The target is an oxygenase MpaB family protein from Nannocystis. Its site is a largely helical surface, rich in leucine and other nonpolar residues, with several arginines. All structures and outcomes described here are computed predictions, not experimental measurements.

Target sequence: MLDLLDLLTHRPRAPRTDDAHDHLAIMRRAFFREFAPEIRLGAGLALFRVFAIPRLSALLARTGRWTHTPTRRLGRTVDLLSILVADGPDGPHGAAALARMNAAHAPHGLANDDMLYVLTTFVTEPARVIDRYGRRPLRPVEREAACRFWRDVGRRMGIRDIPESFAAMVELARAYEAEHLHDAESNRVVAEGALSAMLQRLPPSLAPFGRTALSALLEPPVRRACGLPDAPRPLTWALTGLGAARRGLGTLARGSTSMMSS

Starting minibinder, 79 residues: MSRKEKAREIRNSPEVQLVLAYVRAMFEAGGASALRSLPEKTRRDLRSFLEMVLEVLEEADDPEFRDTEEVIRRMLEAL

Folding the sequences together gives this model.
């Protein structure tokens, strides 16, 4: 019992406050415990949405980090996000992680619209993965917590005009993609680097499984803009069906150990 | 790193999640026979990979990993 509490948080067992309204506590529970694998995967897929934007991918390709040192580049992103969620943007370690992110972006002179888009994908893509493929859809309070967390981060990055609601973030991302998402060589180059980093620990005979699963999980416009082949239709249908079946049975059977979670 | 912390890192890793997603989707689309028709070396490598992951999760001995352990056991039976 005590070990479970220590396991769940890596965190001090702080006294409770008004936890139902504490967006950071909700975000930490989702990020580190309840949806940890889905959020890790969804954040990875969000990178592919960014790579599908030629003016962003061209910049990333010029830095060389996704092509020459993609494993280190991916690891840095994961580490900074983890620190930021664990400590919060106002905590000493979270503020330091945020300052490093700001210093990395400053030389490139990104337009506010570009920074807005990148920010929103880290809210909306993990939510899409959870809603479509997870055990249950996100609850409204969880969507609000993610929005508030990322708004706080975005303000401290100097990003202006950040949408206040999840729905407005979804619409912002769609409008941006309608204008800017299309195929380009720089998309394919950075996407391949990131893909190799995500799959590097697999035995070579299993790497195609990871590539095919990733292709099936990306939305078709993003997949095509990054030069990834379509997944076999039976695989795509099966992945969608597994998520829907678990959510349906999970609504009725979540109180029991169901083999449907397999 | 504690056993539980190691188990979380493995369970949460994209490579494990992507392989599990693929194998579960193959099983949903074509049952155990879809898995058994994989090339022999691929089946061995997949079995070894899943057994390694399962061992790490079981050594943590925590209910947090139970759902993932059951998925892996089912897939190992089907291979």
């Amino acid at each position: 019992m005590l070990d479970l509490l220590d396991l769940l948080t890596h965190r001090p067992r702080a006294p409770r406050t008004d936890d139902a309204h504490d967006h950071l506590a909700i975000m930490r529970r989702a990020f580190f415990r309840e949806f940890a694998p889905e959020i890790r995967l969804g954040a990875g897929l969000a990178l592919f949405r960014v790579f599908a934007i030629p003016r962003l991918s061209a910049l990333l390709a010029r830095t060389g980090r996704w092509t020459h040192t993609p494993t280190r580049r991916l690891g840095r992103t994961v580490d900074l996000l983890s620190i930021l969620v664990a400590d919060g943007p106002d905590g000493p370690h979270g503020a330091a992680a945020l300052a490093r992110m700001n210093a990395a972006h400053a030389p490139h002179g990104l337009a506010n619209d570009d920074m807005l888009y990148v920010l929103t994908t880290f809210v909306t893509e993990p939510a899409r993965v959870i809603d479509r493929y997870g055990r249950r859809p996100l609850r409204p309070v969880e969507r609000e917590a993610a929005c508030r967390f990322w708004r706080d981060v975005g303000r401290r990055m100097g990003i202006r005009d950040i949408p206040e609601s999840f729905a407005a973030m979804v619409e912002l991302a769609r409008a941006y993609e309608a204008e800017h998402l299309h195929d380009a060589e720089s998309n394919r180059v950075v996407a391949e680097g990131a893909l190799s980093a995500m799959l590097q620990r697999l035995p070579p005979s299993l790497a195609p499984f990871g590539r095919t699963a990733l292709s099936a999980l990306l939305e078709p416009p993003v997949r095509r803009a990054c030069g990834l082949p379509d997944a076999p239709r039976p695989l795509t249908w099966a992945l969608t069906g597994l998520g829907a079946a678990r959510r349906g049975l999970g609504t009725l059977a979540r109180g029991s150990t169901s083999m449907m979670s397999s | 790193m504690s056993r539980k912390e190691k188990a979380r890192e493995i369970r949460n890793s994209p490579e494990v999640q992507l392989v599990l997603a693929y194998v579960r989707a193959m099983f949903e689309a074509g049952g155990a026979s879809a898995l058994r028709s994989l090339p022999e070396k691929t089946r061995r490598d997949l079995r070894s990979f899943l057994e390694m992951v399962l061992e790490v999760l079981e050594e943590a001995d925590d209910p947090e990993f139970r759902d993932t352990e059951e998925v892996i056991r089912r897939m190992l039976e089907a291979l």

## Design 1: E5N and F49S

With E5N and F49S, the binder is predicted to bind much more weakly than the start, which remains the running best. Binder Phe49, in helix 4, rests against target Leu202 and Leu206, whereas serine only grazes that patch. Lost nonpolar packing is the likely cause, although binder residue 5 also moves from target His10 to Thr9.

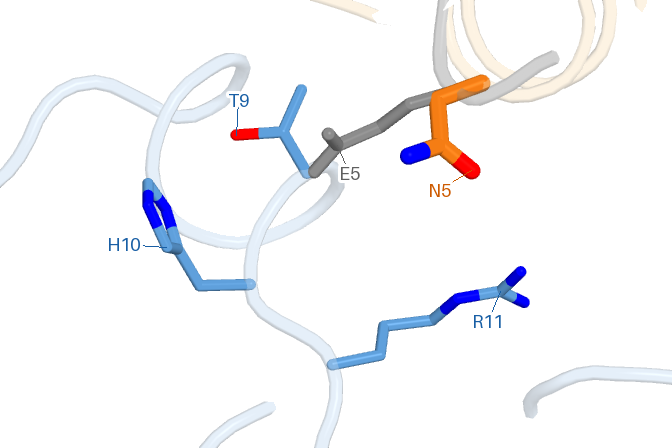
E5N near target Thr9 and His10, with the old side chain gray, the new one orange and target residues blue. Throughout, dashed lines are the polar contacts of just the one model drawn; a bond that most other predictions lack is treated as absent in the text.

## Design 2: R74D

R74D leaves predicted binding about the same and is not kept. Neither side chain at this helix 5 position makes a steady target contact, which may explain why charge reversal is tolerated.

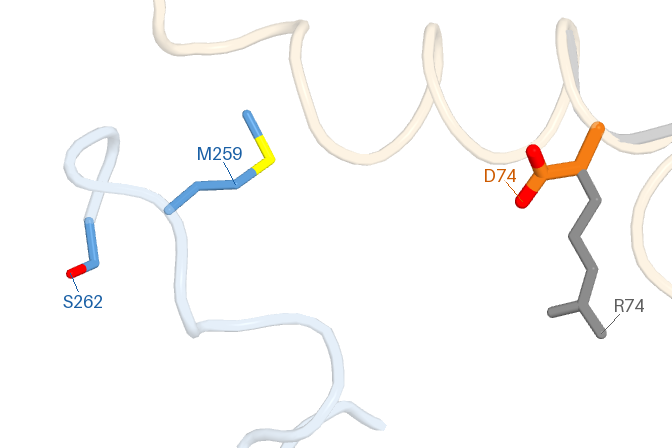
R74D with target Met259 and Ser262.

## Design 3: P14S and L18V

Combining P14S and L18V is expected to give a much weaker binder. In helix 2, valine keeps Leu18's contacts with target Ala213 and Leu214 but trades Leu41 for Gly210, while position 14 remains marginal. The shorter side chain may fill this nonpolar patch poorly, though the two effects are not separated.

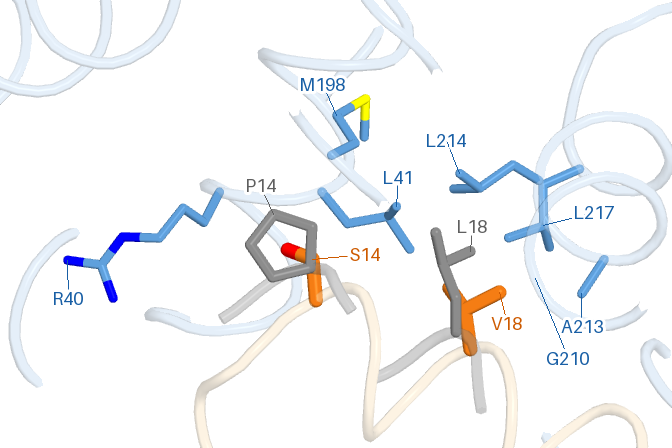
L18V and P14S with target Leu41, Met198, Ala213 and Leu214.

## Design 4: Q17I and R24N

The design carrying Q17I and R24N is predicted to bind about as tightly as the start, and is not kept. Binder Ile17 preserves the contact with target Pro37. Asn24 removes a positive charge near target Arg246 but gives up most of the packing against Leu242, so the effects may cancel. Binder Glu9 loses its salt bridge to target Arg40 without evident net cost.

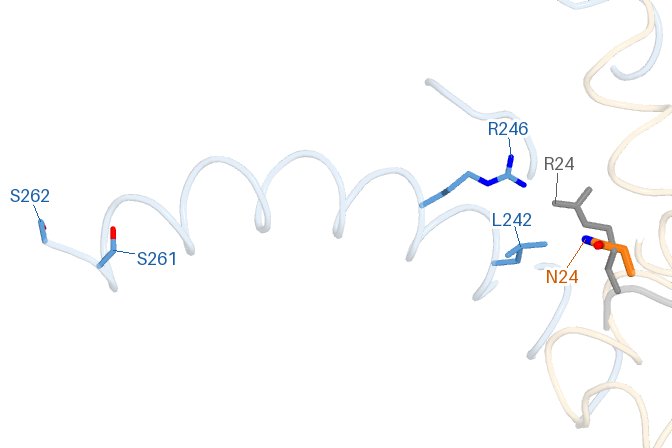
R24N with target Leu242 and Arg246.

## Design 5: A21R and F49A

A21R with F49A yields a much weaker predicted binder. No reliable pose emerges, so the new contacts are unknown. Alanine lacks the ring that covers target Leu202 and Leu206, and arginine may be too large and polar where binder Ala21 brushes target Leu239.

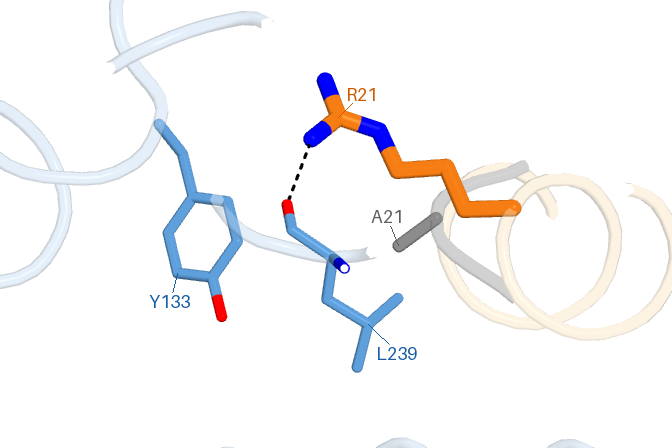
A21R with target Tyr133 and Leu239.

## Design 6: N12Y

The N12Y design is predicted to bind more tightly and becomes the running best. Like asparagine, this helix 1 tyrosine lies against target Ala36 and Pro37, but its ring plausibly offers them more nonpolar surface. As the pose shifts, binder Pro14 reaches target Met198, binder Glu15 meets target Leu199, and binder Gln17 hydrogen bonds to the target's Pro37 backbone.

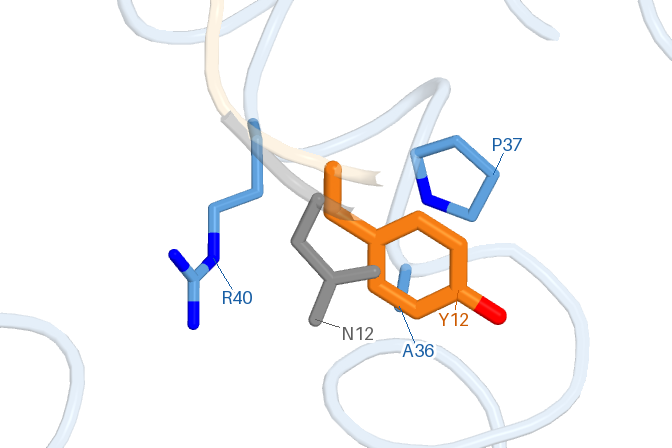
N12Y with target Ala36, Pro37 and Arg40.

## Design 7: Q17S and G30L

Adding Q17S and G30L to the Tyr12 design is expected to make a weaker binder. Serine loses both the packing and the backbone hydrogen bond that Gln17 makes with target Pro37, probably because it is too short. Binder position 30 has no steady target contact either way, although an effect on the fold remains possible.

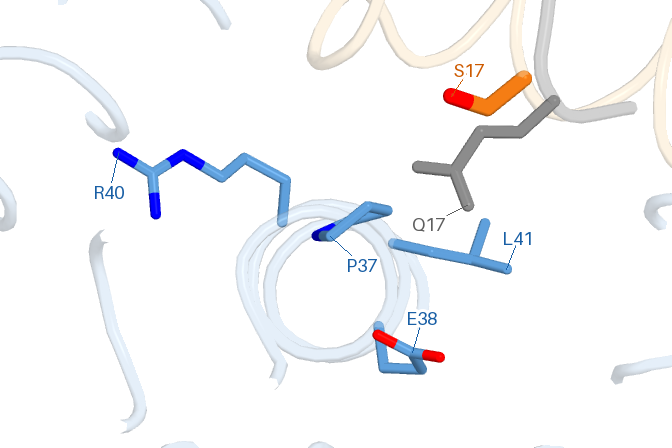
Q17S with target Pro37, Glu38 and Leu41.

## Design 8: E15L

With E15L, the design is predicted to bind more weakly than the running best. Leucine retains Glu15's packing against target Leu199 and Leu202 but cannot form its salt bridge to Arg201. Binder Glu9 takes up that arginine in a shifted pose, apparently without making up the loss. Glutamate seems suited to this mix of charged and nonpolar neighbors.

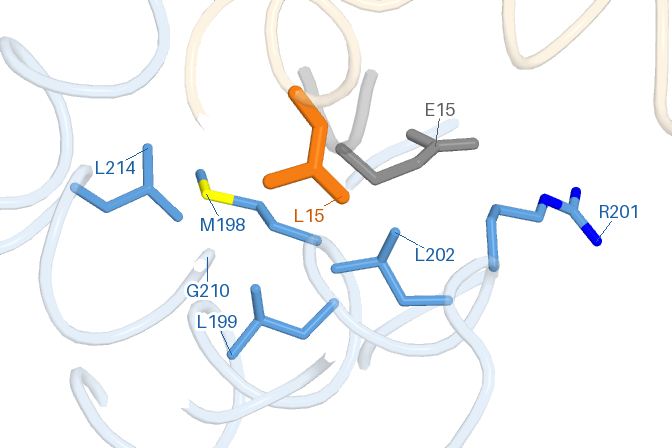
E15L with target Leu199, Arg201 and Leu202.

## Design 9: L18T and F49Y

Together, L18T and F49Y are expected to produce a much weaker binder, and it cannot be placed on the target with confidence. Both introduce a hydroxyl where the original side chain lies among target leucines. Burying polar groups there could be costly, but either substitution may be responsible.

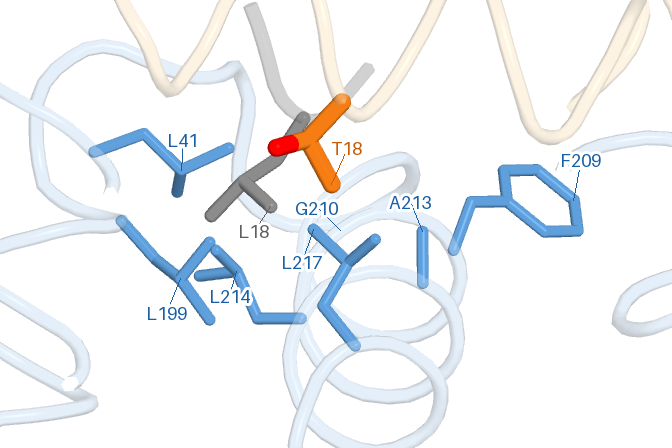
L18T with target Leu41, Ala213 and Leu214.

## Design 10: D45G

D45G alone gives a design predicted to bind much more weakly. Binder Asp45, in helix 4, hydrogen bonds to target Ser205 and sits against Pro203 and Leu206, while glycine scarcely reaches this surface. The penalty probably reflects those lost interactions, and perhaps glycine's tendency to loosen helices.

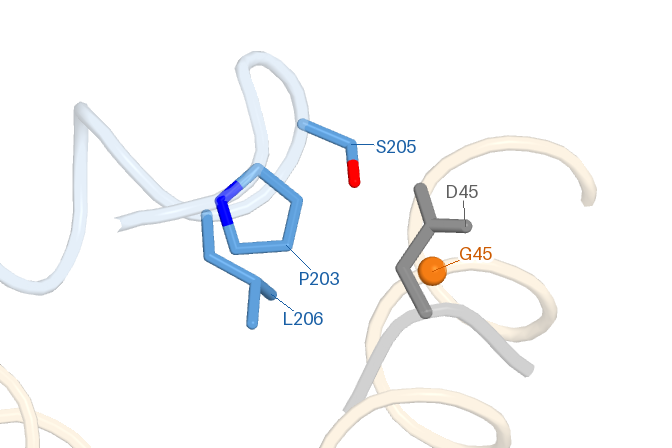
D45G with target Pro203, Ser205 and Leu206.

## Design 11: R8V

The R8V variant is expected to be a weaker binder. From helix 1, Arg8 donates a hydrogen bond to the backbone of target Phe32, whereas valine lies against target Thr9 and His10. The new packing appears to be worth less than the reach of a long polar side chain.

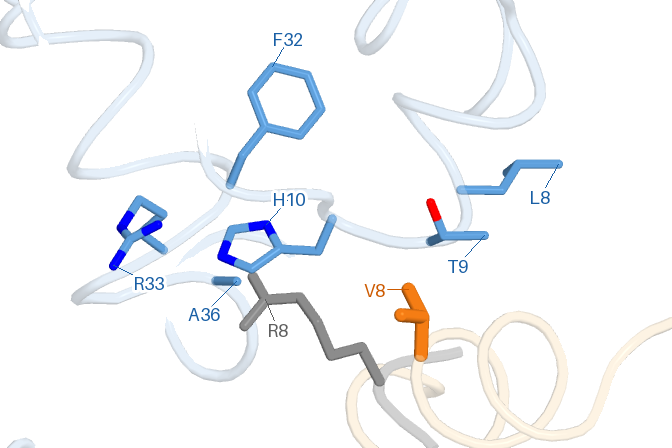
R8V with target Thr9, His10 and Phe32.

## Design 12: E5M and A25E

After E5M and A25E, the binder is predicted to bind much more weakly. Position 5 loses only a glancing contact with target Thr9. Binder Glu25 presses against target Pro234, Leu235 and Ala238, a surface that alanine only skims, and binder Phe49 loses target Leu202. A charge on this nonpolar patch is the likelier cause, though it is not tested alone.

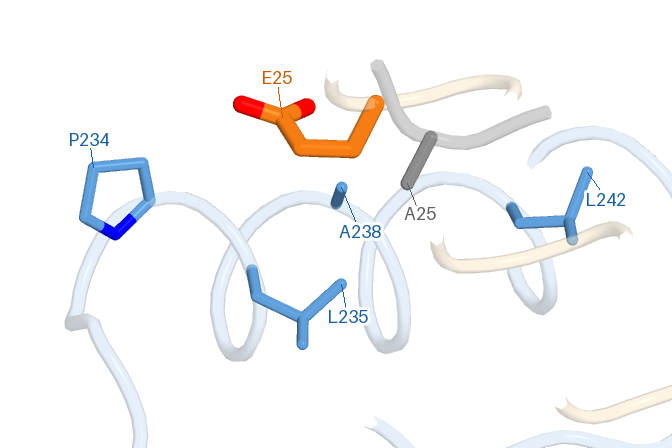
A25E with target Pro234, Leu235 and Ala238.

## Design 13: T42V

T42V results in a weaker predicted binder. Threonine and valine both contact target Phe209 from helix 4, so the local contacts do not explain the difference. The pose shifts, and binder Pro14 loses its packing with target Met198.

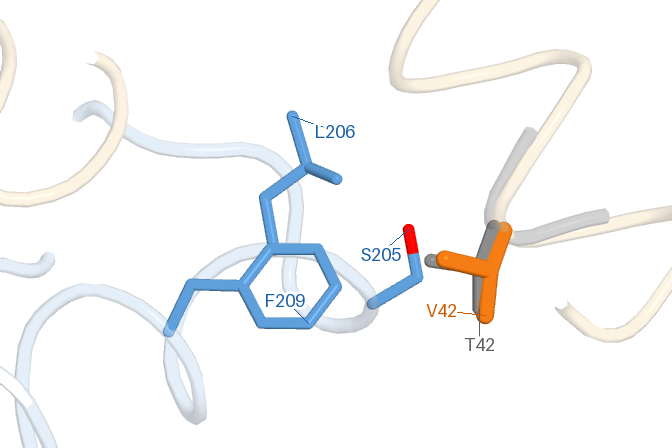
T42V with target Ser205, Leu206 and Phe209.

## Design 14: G30Q and F49D

The G30Q and F49D design is predicted to bind much more weakly, and its pose is uncertain. Binder Gly30 has no steady target contact to lose. Suspicion therefore falls on aspartate, which replaces the ring facing target Leu202 and Leu206 with a small charged group.

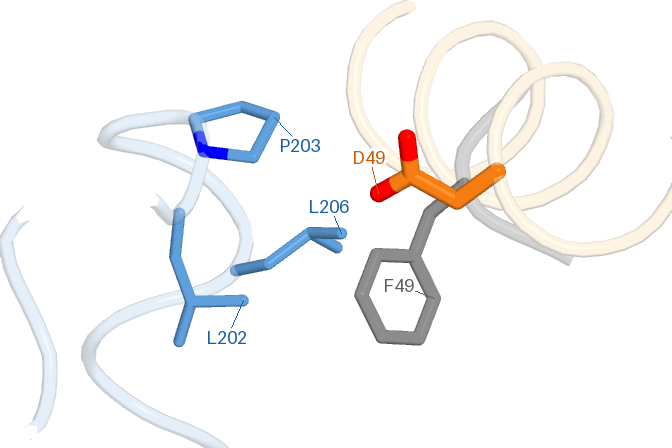
F49D, laid onto the earlier design's pose, with target Leu202, Pro203 and Leu206.

## Design 15: Y22H and T68D

With Y22H and T68D, the design is expected to be a stronger binder, and both substitutions are kept. Binder His22 preserves tyrosine's packing against target Phe209, Thr212 and Leu235 and adds a hydrogen bond to the Phe209 backbone. That bond is a plausible source of the gain, since position 68 makes no steady target contact, but neither substitution is tested alone.

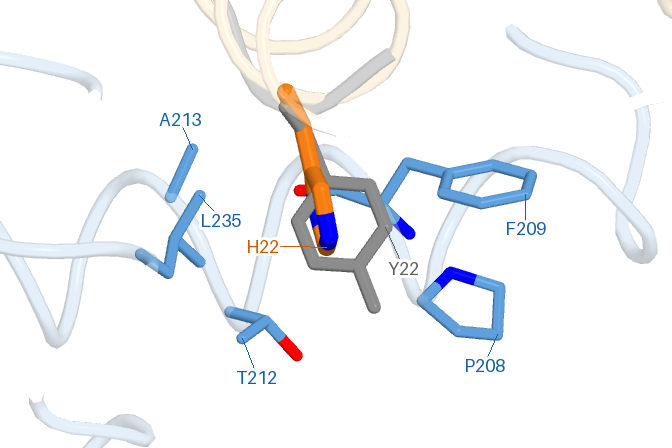
Y22H with target Phe209, Thr212 and Leu235.

## The resulting binder

The overall best is design 15, carrying N12Y, Y22H and T68D. It is predicted to bind much more tightly than the start, with a confidently modelled interface.

Final sequence: MSRKEKAREIRYSPEVQLVLAHVRAMFEAGGASALRSLPEKTRRDLRSFLEMVLEVLEEADDPEFRDDEEVIRRMLEAL

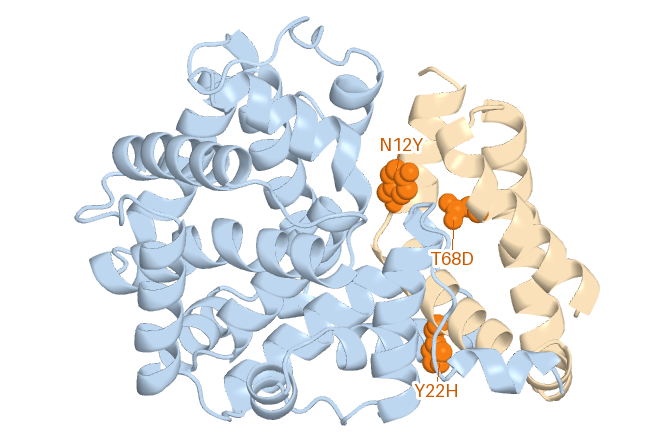
The final complex, with the target pale blue, the binder pale orange and side chains that differ from the start as orange spheres.

The predictions favor a nonpolar core on binder helices 2 and 4: leucine at 18 against target Leu41, Ala213 and Leu214, and phenylalanine at 49 against target Leu202 and Leu206, although both preferences rest on paired substitutions. Tyrosine at 12 suits target Pro37, and threonine is preferred to valine at 42.

Around this core, they favor polar side chains with specific partners: binder Asp45 with target Ser205, binder Glu15 with target Arg201, and binder Arg8, probably also Gln17 and His22, with the target backbone. They disfavor shortening these side chains or removing their polar groups, placing smaller or more polar residues at 18 and 49, and, less certainly, adding charge at 21 or 25, where the binder faces nonpolar target surface.